# Designing a minibinder against a tail fiber assembly protein

The target is a tail fiber assembly protein from Enterobacteriaceae.

Target sequence: MDNKMLTLKNLTRYTPETYISGVIYLRDDEGNDWYESQKLFREDTWKIVYGDDGIICSCAKDVSMLYPVDMSVTEVEALPAGFDADLTWRFDGTSIVKIPQQSV

Starting minibinder: MIEVYARRIGKNRFVFRVRIDEESGEEVIGTAELIKRNGKRYVKLTFRIGDEESRTSQRIESDDDNEKSITVPFRFKNITYSLTLN

Computed backbone of the complex, before any changes:
């Protein structure tokens, strides 16, 4: 039995019908609200934030520490050895992989 | 937005601390590092409270390497902080 990891794709700004002034609201491609969806993530997973190119710019275990405007969020069981949110890693849709480094 | 001022500890490295709960005295403790990658400037933040850690890299909107002060946001438990690197 495969365990599925939660993903919210392409979180973008929107104005909900009921809102608190001054709060920036996000929803994913399926219309799921970011703040409502935070409770659906497991507490024991890492959450990674990445753009359309898959380059990972943020990670945390506490999803409320993330601010994924115009980005996607995926939870994973573990981070690869040496991982950091330093723009040298990408998510390819299944795995976190190191971006080949180019010397200038 | 709550203002936080980092202390410089190197050319591109800073430390910061902010109390997030007055009653308990709980604090966020972290570092900031300035990074240049593919001609673009970023701030990498690593911050912790207890066993919780967050790492994030964000683009610096200013392109000027001579800028004396850089301000970036970070969030913890849906509260936004303004971090100034000077």
């Amino acid at each position: 039995m495969d365990n599925k990891m939660l993903t919210l794709k392409n979180l973008t700004r929107y104005t909900p019908e009921t809102y608190i002034s001054g709060v920036i609201y996000l929803r994913d491609d399926e219309g799921n609200d970011w703040y409502e969806s935070q409770k659906l993530f497991r507490e024991d997973t890492w959450k990674i934030v990445y753009g359309d190119d898959g380059i990972i710019c943020s990670c945390a275990k506490d999803v409320s520490m993330l601010y994924p405007v115009d980005m996607s969020v995926t939870e994973v069981e573990a981070l690869p050895a040496g991982f950091d949110a330093d723009l040298t890693w990408r998510f390819d849709g299944t795995s976190i992989v190191k971006i080949p480094q180019q010397s200038v | 937005m709550i203002e936080v001022y980092a202390r410089r500890i190197g050319k591109n490295r800073f430390v910061f601390r902010v109390r997030i709960d007055e009653e308990s005295g709980e604090e966020v403790i972290g570092t900031a590092e300035l990074i240049k990658r593919n001609g673009k400037r970023y701030v990498k933040l690593t911050f912790r409270i207890g066993d919780e850690e967050s790492r994030t890299s964000q683009r610096i909107e200013s392109d000027d390497d001579n800028e004396k002060s850089i301000t970036v946001p970070f969030r913890f438990k849906n509260i936004t902080y303004s971090l100034t690197l000077n």

Every structure and outcome here comes from a prediction model, and no binding has been measured.

## Round 1: Ser54→Asn/Asn78→Pro

What happens when two polar binder residues change together? Ser54 rests against the target's Met65, and Asn78, in a loop, against its Tyr35.

Result: The variant is predicted to bind far worse than the start. The model cannot place it reliably, so neither replacement can be singled out.

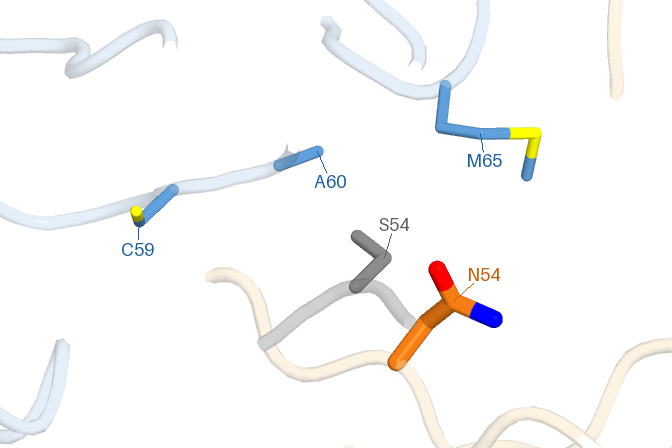
Ser54→Asn near the target's Cys59, Ala60 and Met65, with the old side chain gray, the new one orange and target residues blue. Throughout, dashed lines are the polar contacts of just the one model drawn; the description keeps to bonds found in a majority of the models.

## Round 2: Ser57→Asn/Arg75→Lys/Lys77→His

How do three polar replacements fare? The binder's Ser57 pairs backbones with the target's Cys57, hydrogen-bonds to its Ala85 backbone and touches its Leu87. Arg75 lies against target Tyr67, while Lys77 grazes target Asp62 and Ser64.

Result: The calculation strongly disfavors the trio. No dependable complex emerges, though Asn57 may fit poorly where the backbones meet.

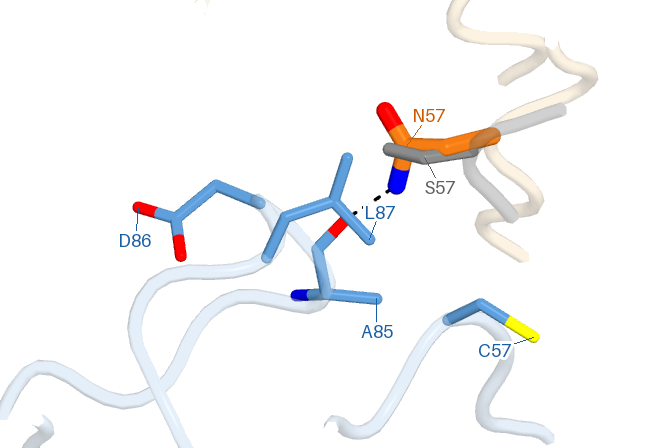
Ser57→Asn beside target Cys57, Ala85, Asp86 and Leu87.

## Round 3: Phe47→Ala/Ser54→Asp

What comes of changing the surroundings of the target's Met65? The binder's Phe47 and Ser54 both press against it.

Result: This is a much poorer predicted binder, with no trustworthy pose. Removing a ring and adding a charge could each spoil the methionine's nonpolar surroundings.

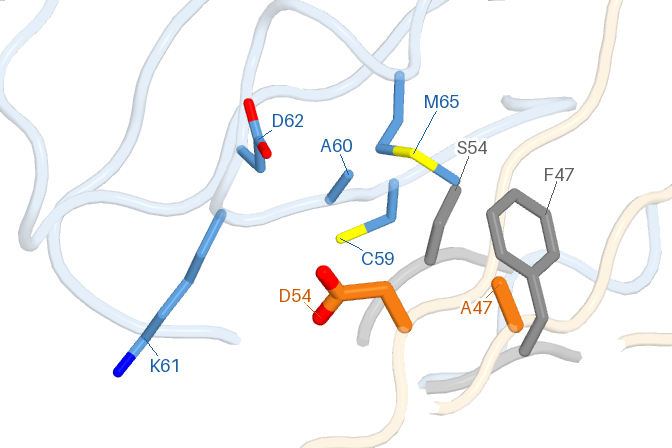
Phe47→Ala/Ser54→Asp with target Cys59, Ala60, Lys61, Asp62 and Met65.

## Round 4: Ser57→Glu/Arg75→Leu

Do an acid and a hydrophobic residue suit these binder positions? Ser57 sits by the target's Cys57, Ala85 and Leu87, and Arg75 by its Tyr67.

Result: By the model, the variant is far less likely to bind. Its placement is uncertain, but Glu57 might be repelled by the target's nearby Asp86.

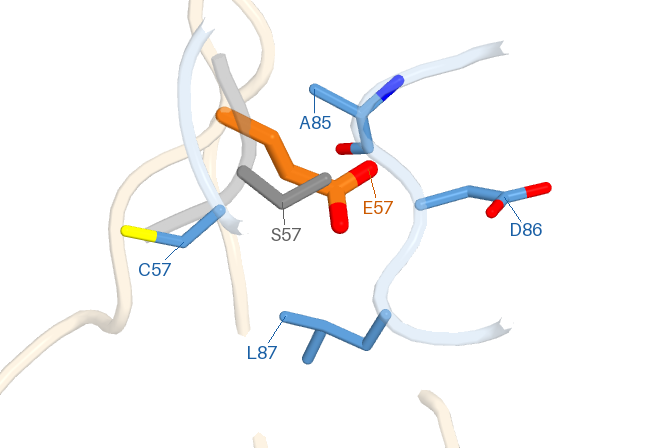
Ser57→Glu among target Cys57, Ala85, Asp86 and Leu87.

## Round 5: Arg55→Gln/Asn78→Phe

How much does the charge on binder Arg55 matter? It forms a salt bridge with target Asp84, hydrogen-bonds to Ser58 and the Phe83 backbone, and pairs backbones with Cys59. Binder Asn78 touches target Tyr35.

Result: Predicted binding is about the same, and the start remains the running best. Gln55 keeps the pairing and hydrogen-bonds to Asp84 and the Ala85 backbone, while Phe78 reaches target Val23 as well as Tyr35. These contacts may offset the lost salt bridge.

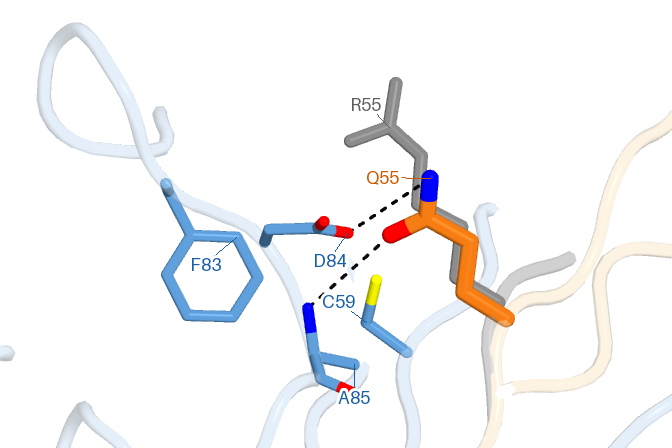
Arg55→Gln near target Cys59, Phe83, Asp84 and Ala85.

## Round 6: Tyr42→Val/Glu52→Gln

What follows from removing a ring and a negative charge? The binder's Tyr42 leans on target Leu87, and its Glu52 only brushes target Lys61, Asp62 and Met65.

Result: The variant is expected to be a stronger binder and becomes the running best. Val42 still touches Leu87, now joined by binder Arg59, and Gln52 settles against Asp62. Relieving repulsion between acids is a plausible reason, though neither replacement is tested alone.

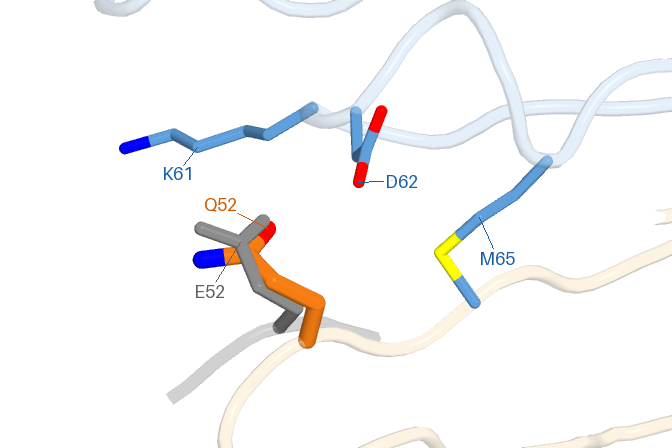
Glu52→Gln beside target Lys61, Asp62 and Met65.

## Round 7: Arg37→Lys/Arg55→Ala/Lys77→Tyr

What if three basic binder residues change at once? Arg37 now touches target Thr88, Arg55 engages target Cys59 and Asp84, and Lys77 skims target Ser64.

Result: The calculation finds little difference, so the running best stands. Lys37 forms a salt bridge with target Asp86, Ala55 keeps only its backbone pairing, and Tyr77 makes scant contact. The new bridge may compensate for the one lost at Asp84.

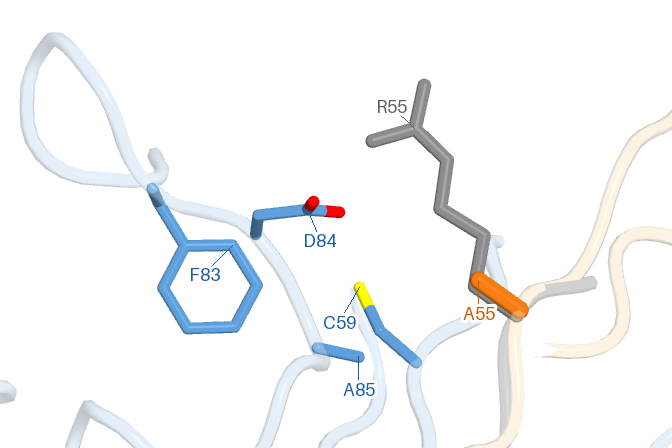
Arg55→Ala with target Cys59, Phe83, Asp84 and Ala85.

## Round 8: Arg55→Leu

How does leucine do in place of binder Arg55? The arginine lies along target Cys59, pairing backbones with it, and bridges to target Asp84.

Result: This single replacement is predicted to bind far worse, and the model finds no reliable pose. Lost charge is an incomplete explanation, since variants with glutamine or alanine held level. A branched, greasy side chain may fit badly beside Asp84.

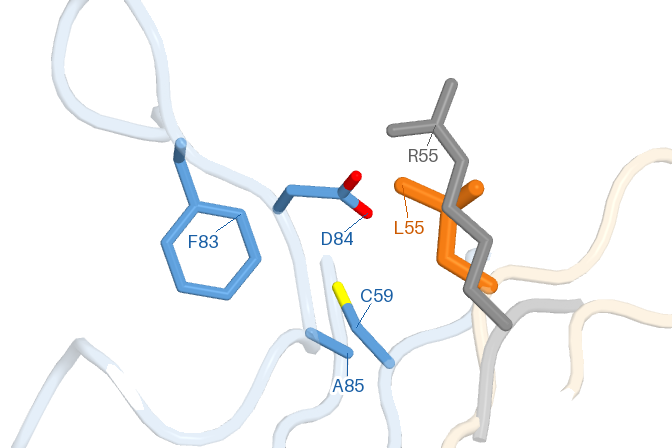
Arg55→Leu near target Cys59, Phe83, Asp84 and Ala85.

## Round 9: Lys44→Tyr/Glu53→Leu/Ser54→Tyr

What does a more hydrophobic binder face do? Lys44 forms a salt bridge with target Asp84, Glu53 lightly touches the target's Cys59 to Lys61 and Met65, and Ser54 meets Met65.

Result: A much weaker binder is expected. With no credible complex to inspect, the lost bridge and crowding by Tyr54 are only possible causes.

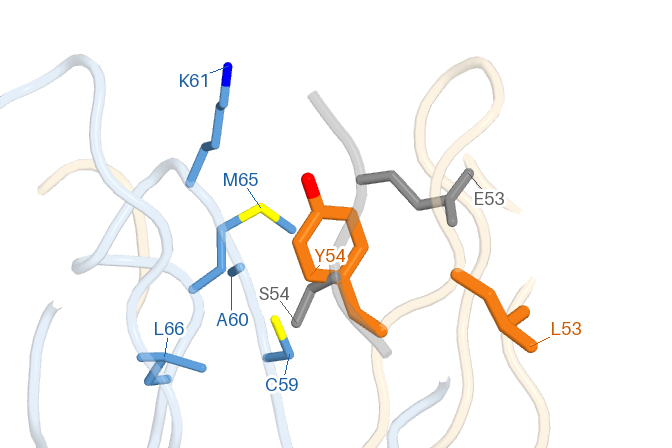
Glu53→Leu/Ser54→Tyr with target Cys59, Ala60, Lys61, Met65 and Leu66.

## Round 10: Ile49→Tyr

Does a residue on the fringe matter? The binder's Ile49 hardly reaches the target's Met65.

Result: The calculation favors tyrosine, which joins the running best. Tyr49 also scarcely touches Met65, so its own contacts do not explain the gain. Elsewhere, hydrogen bonds appear from binder Ser54 to the target's Cys59 backbone, Lys77 to its Ser64, and Asn78 to its Ile24 backbone, suggesting an indirect effect on how the binder sits.

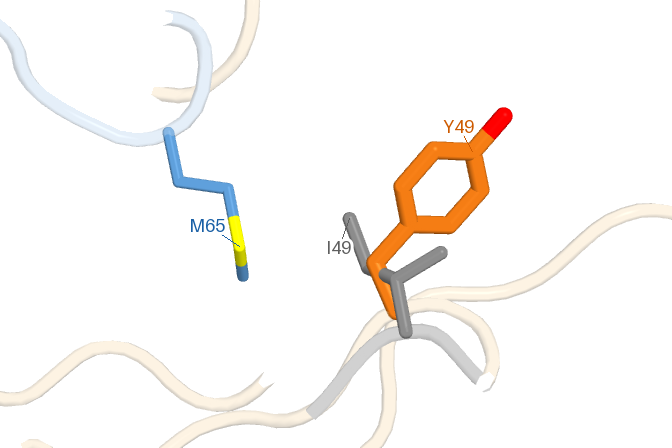
Ile49→Tyr near target Met65.

## Round 11: Lys44→Leu/Phe47→Tyr

What about exchanging polarity along one binder strand? Lys44 pairs with the charge of target Asp84, and Phe47 rests on target Met65.

Result: The variant is far less likely to bind, by the model. Tyr47 stays on Met65 and adds a hydrogen bond to its backbone, but Leu44 only grazes Asp84 and Ala85. The missing salt bridge is the likelier cause, although the hydroxyl could contribute.

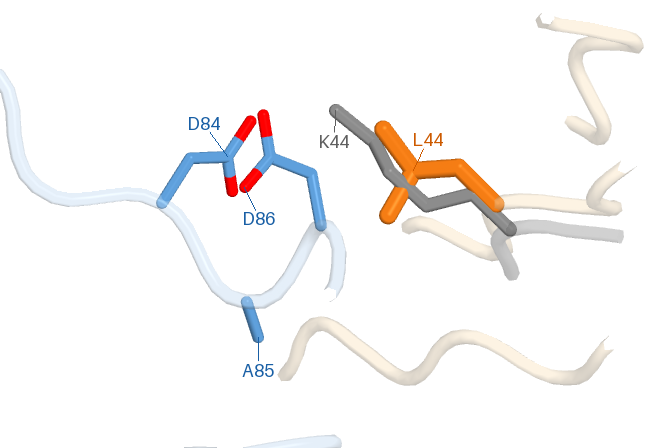
Lys44→Leu beside target Asp84, Ala85 and Asp86.

## Round 12: Ser54→Ile/Arg59→Ile

How do isoleucines fare against hydrophobic target residues? Binder Ser54 touches target Met65 and hydrogen-bonds to the Cys59 backbone, while binder Arg59 lies on target Leu87.

Result: The pair makes a much poorer predicted binder. Both isoleucines keep the nonpolar contacts, but the hydrogen bond from position 54 goes, as do binder Phe47's contact with Met65 and Thr56's bond to target Ser58. Extra bulk at 54 may disturb its neighbors.

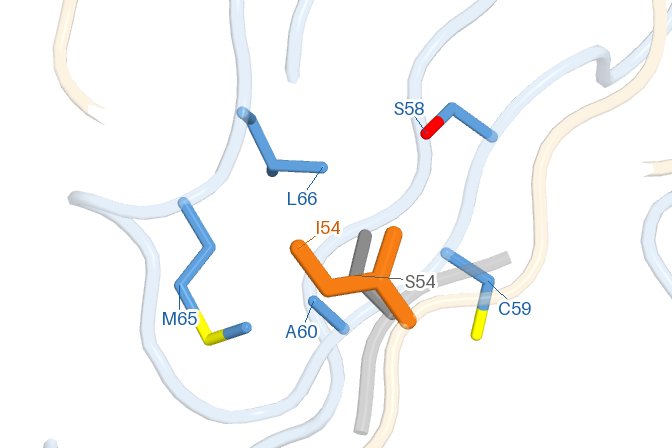
Ser54→Ile among target Ser58, Cys59, Ala60, Met65 and Leu66.

## Round 13: Gln52→Arg/Glu53→Ser/Gln58→Asp

What does redistributing charge along the pairing strand do? The binder's Gln52 touches target Asp62, Glu53 skims the region around target Ala60, and Gln58 just reaches target Leu87.

Result: The variant is predicted to bind far worse. An arginine near Asp62 looks complementary, but no convincing pose emerges, and the cause is unclear.

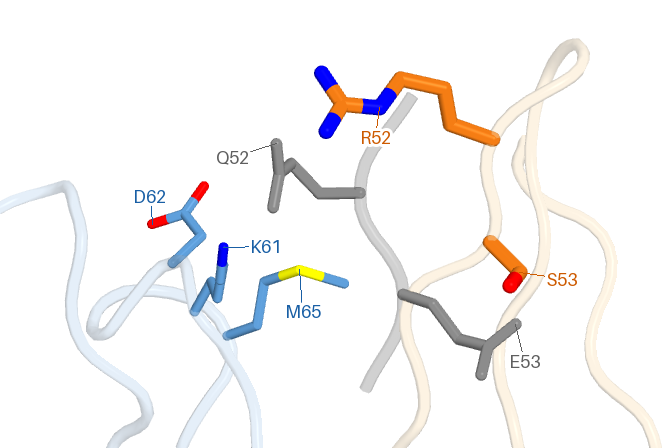
Gln52→Arg/Glu53→Ser, laid onto the earlier design's pose, with target Lys61, Asp62 and Met65.

## Round 14: Arg75→Phe/Lys77→Tyr

Do aromatic rings suit this edge of the binder? Arg75 lies against target Tyr67, and Lys77 hydrogen-bonds to target Ser64.

Result: The variant is expected to be a weaker binder. Phe75 keeps the Tyr67 contact, but Tyr77 loses the bond to Ser64. Binder Ser54 and Thr56 also lose hydrogen bonds to the target's backbone, so the rings may shift the wider fit.

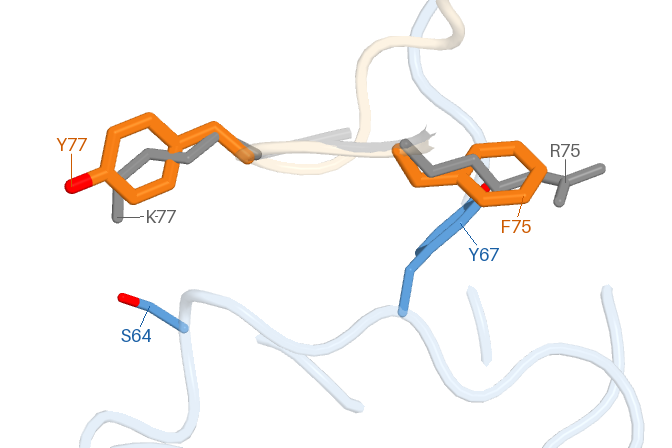
Arg75→Phe/Lys77→Tyr near target Ser64 and Tyr67.

## Round 15: Thr56→Ser

What difference does one methyl group make? The binder's Thr56 sits against target Ser58, hydrogen-bonding to it and to the backbone of target Cys57.

Result: The calculation strongly disfavors serine. Ser56 still touches Ser58 but makes neither hydrogen bond, and binder Ser54 loses its bond to target Cys59. In this setting, the methyl may hold the hydroxyl in a useful orientation.

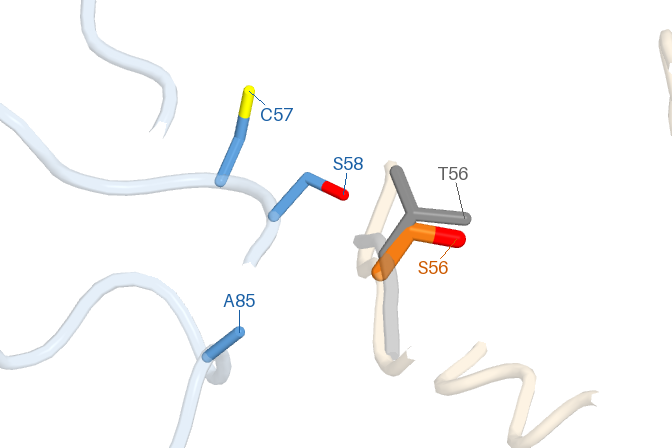
Thr56→Ser beside target Cys57, Ser58 and Ala85.

## Round 16: Arg37→His/Thr56→Ser

Does a second replacement alter that picture? In the running best, Arg37 forms a salt bridge with target Asp86 and touches Thr88, while Thr56 bonds to target Cys57 and Ser58.

Result: By the model, this variant is also far less likely to bind. His37 keeps only the Thr88 contact, and Ser56 again lacks both hydrogen bonds. Given round 15, the serine could account for the drop.

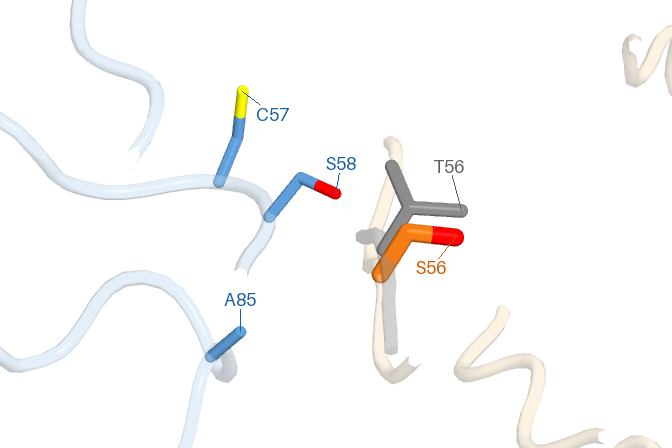
Thr56→Ser with target Cys57, Ser58 and Ala85.

## Round 17: Thr56→Ser/Ser57→Thr/Arg75→Met

What if the binder's threonine and serine trade places as Arg75 changes? Thr56 bonds to target Cys57 and Ser58, Ser57 contacts target Cys57, Ala85 and Leu87, and Arg75 touches target Tyr67.

Result: This is a better predicted binder, and all three replacements enter the running best. Ser56 still lacks its hydrogen bonds, but Thr57 keeps the serine's contacts and adds target Asp86, while Met75 spans Tyr67 and target Ile24. Binder Ser54 now bonds to the target's Met65 backbone. The added packing may outweigh the cost of Ser56, though the credit cannot be divided.

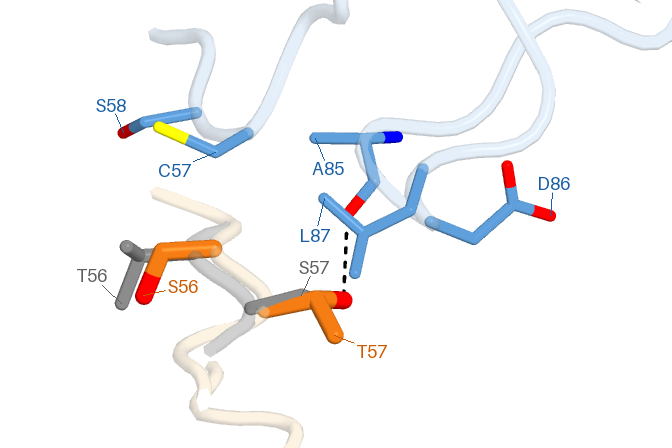
Thr56→Ser/Ser57→Thr among target Cys57, Ser58, Ala85, Asp86 and Leu87.

## Round 18: Arg37→His

How does histidine fare alone at binder position 37? Arg37 now hydrogen-bonds to the backbone of target Asp86.

Result: The variant is predicted to bind about as well, and arginine stays. His37 trades that bond for contact with target Leu87. Contacts here shift from design to design, suggesting an adaptable position.

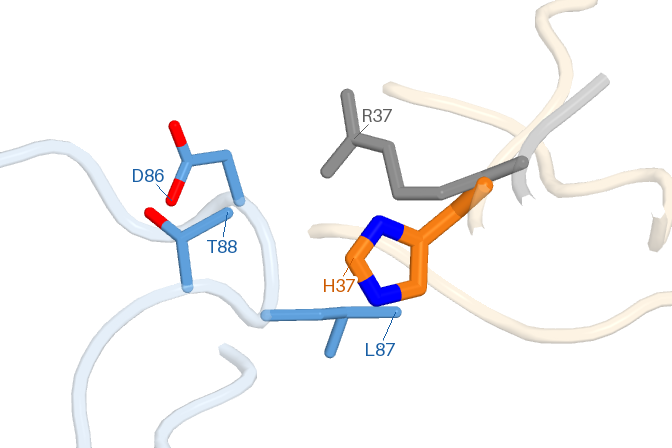
Arg37→His near target Asp86, Leu87 and Thr88.

## Round 19: Ser54→Asp/Asn78→Asp

What do two added acids do? Binder Ser54 touches target Met65 and bonds to its backbone, while binder Asn78 touches target Tyr35 and hydrogen-bonds to Gln38.

Result: The variant is expected to be a far weaker binder. Asp78 preserves the asparagine's contacts, whereas Asp54 lies against target Ala60 and Met65 without the hydrogen bond. A charge left unpaired in that nonpolar spot is the more plausible cause.

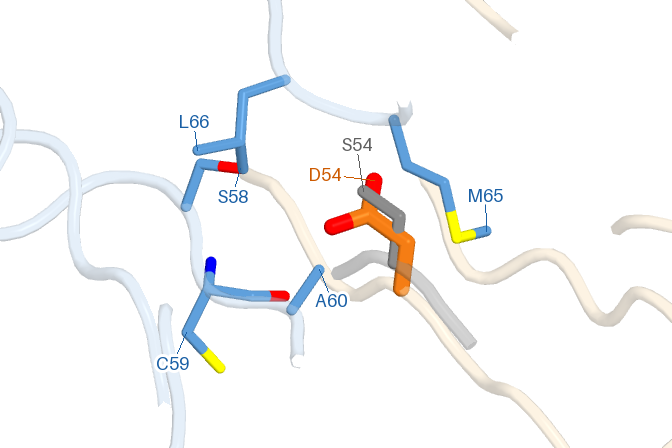
Ser54→Asp among target Ser58, Cys59, Ala60, Met65 and Leu66.

## The final design

The best design overall comes from round 17 and carries Tyr42→Val/Ile49→Tyr/Glu52→Gln/Thr56→Ser/Ser57→Thr/Arg75→Met. It is predicted to bind far better than the start, and the model is confident in its interface.

Final sequence: MIEVYARRIGKNRFVFRVRIDEESGEEVIGTAELIKRNGKRVVKLTFRYGDQESRSTQRIESDDDNEKSITVPFMFKNITYSLTLN

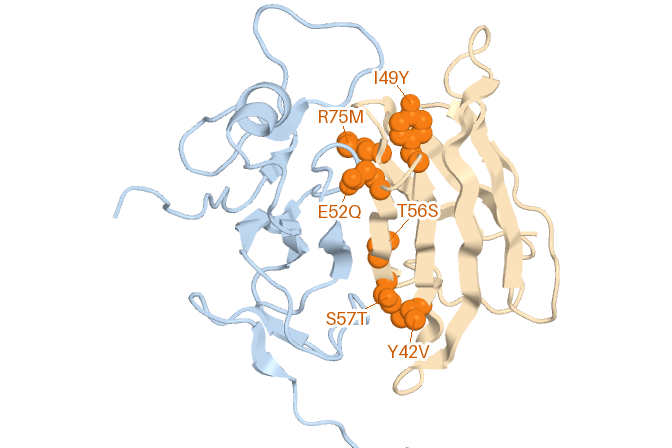
The final complex, with the target pale blue, the binder pale orange and side chains that differ from the start as orange spheres.

## What this target wants from a binder

The predictions favor a binder strand that pairs, through positions 55 and 57, with the backbone of the target's Cys59 and Cys57. Small hydroxyl side chains suit this strand. Serine is favored at 54, where every variant with something larger fares much worse, though always alongside other replacements. Serine or threonine suits 57, and threonine is the safer choice at 56 unless Thr57 and Met75 accompany the serine.

The target's Met65 is cradled by binder Phe47, Ser54 and Phe76, with neutral Gln52 reaching it and Asp62. Tyr49 is favored nearby, apparently for indirect reasons. Flexible Met75 covers target Ile24 and Tyr67, and Asn78 meets target Tyr35 and Gln38.

Binder Lys44 and Arg55 answer the charge of target Asp84. Both variants lacking Lys44 do badly, while 55 accepts glutamine or alanine in the combinations tried, and 37 is forgiving. The predictions argue against leucine at 55, hydrophobic residues at 44, bulk or acid at 54, and asparagine or glutamate at 57.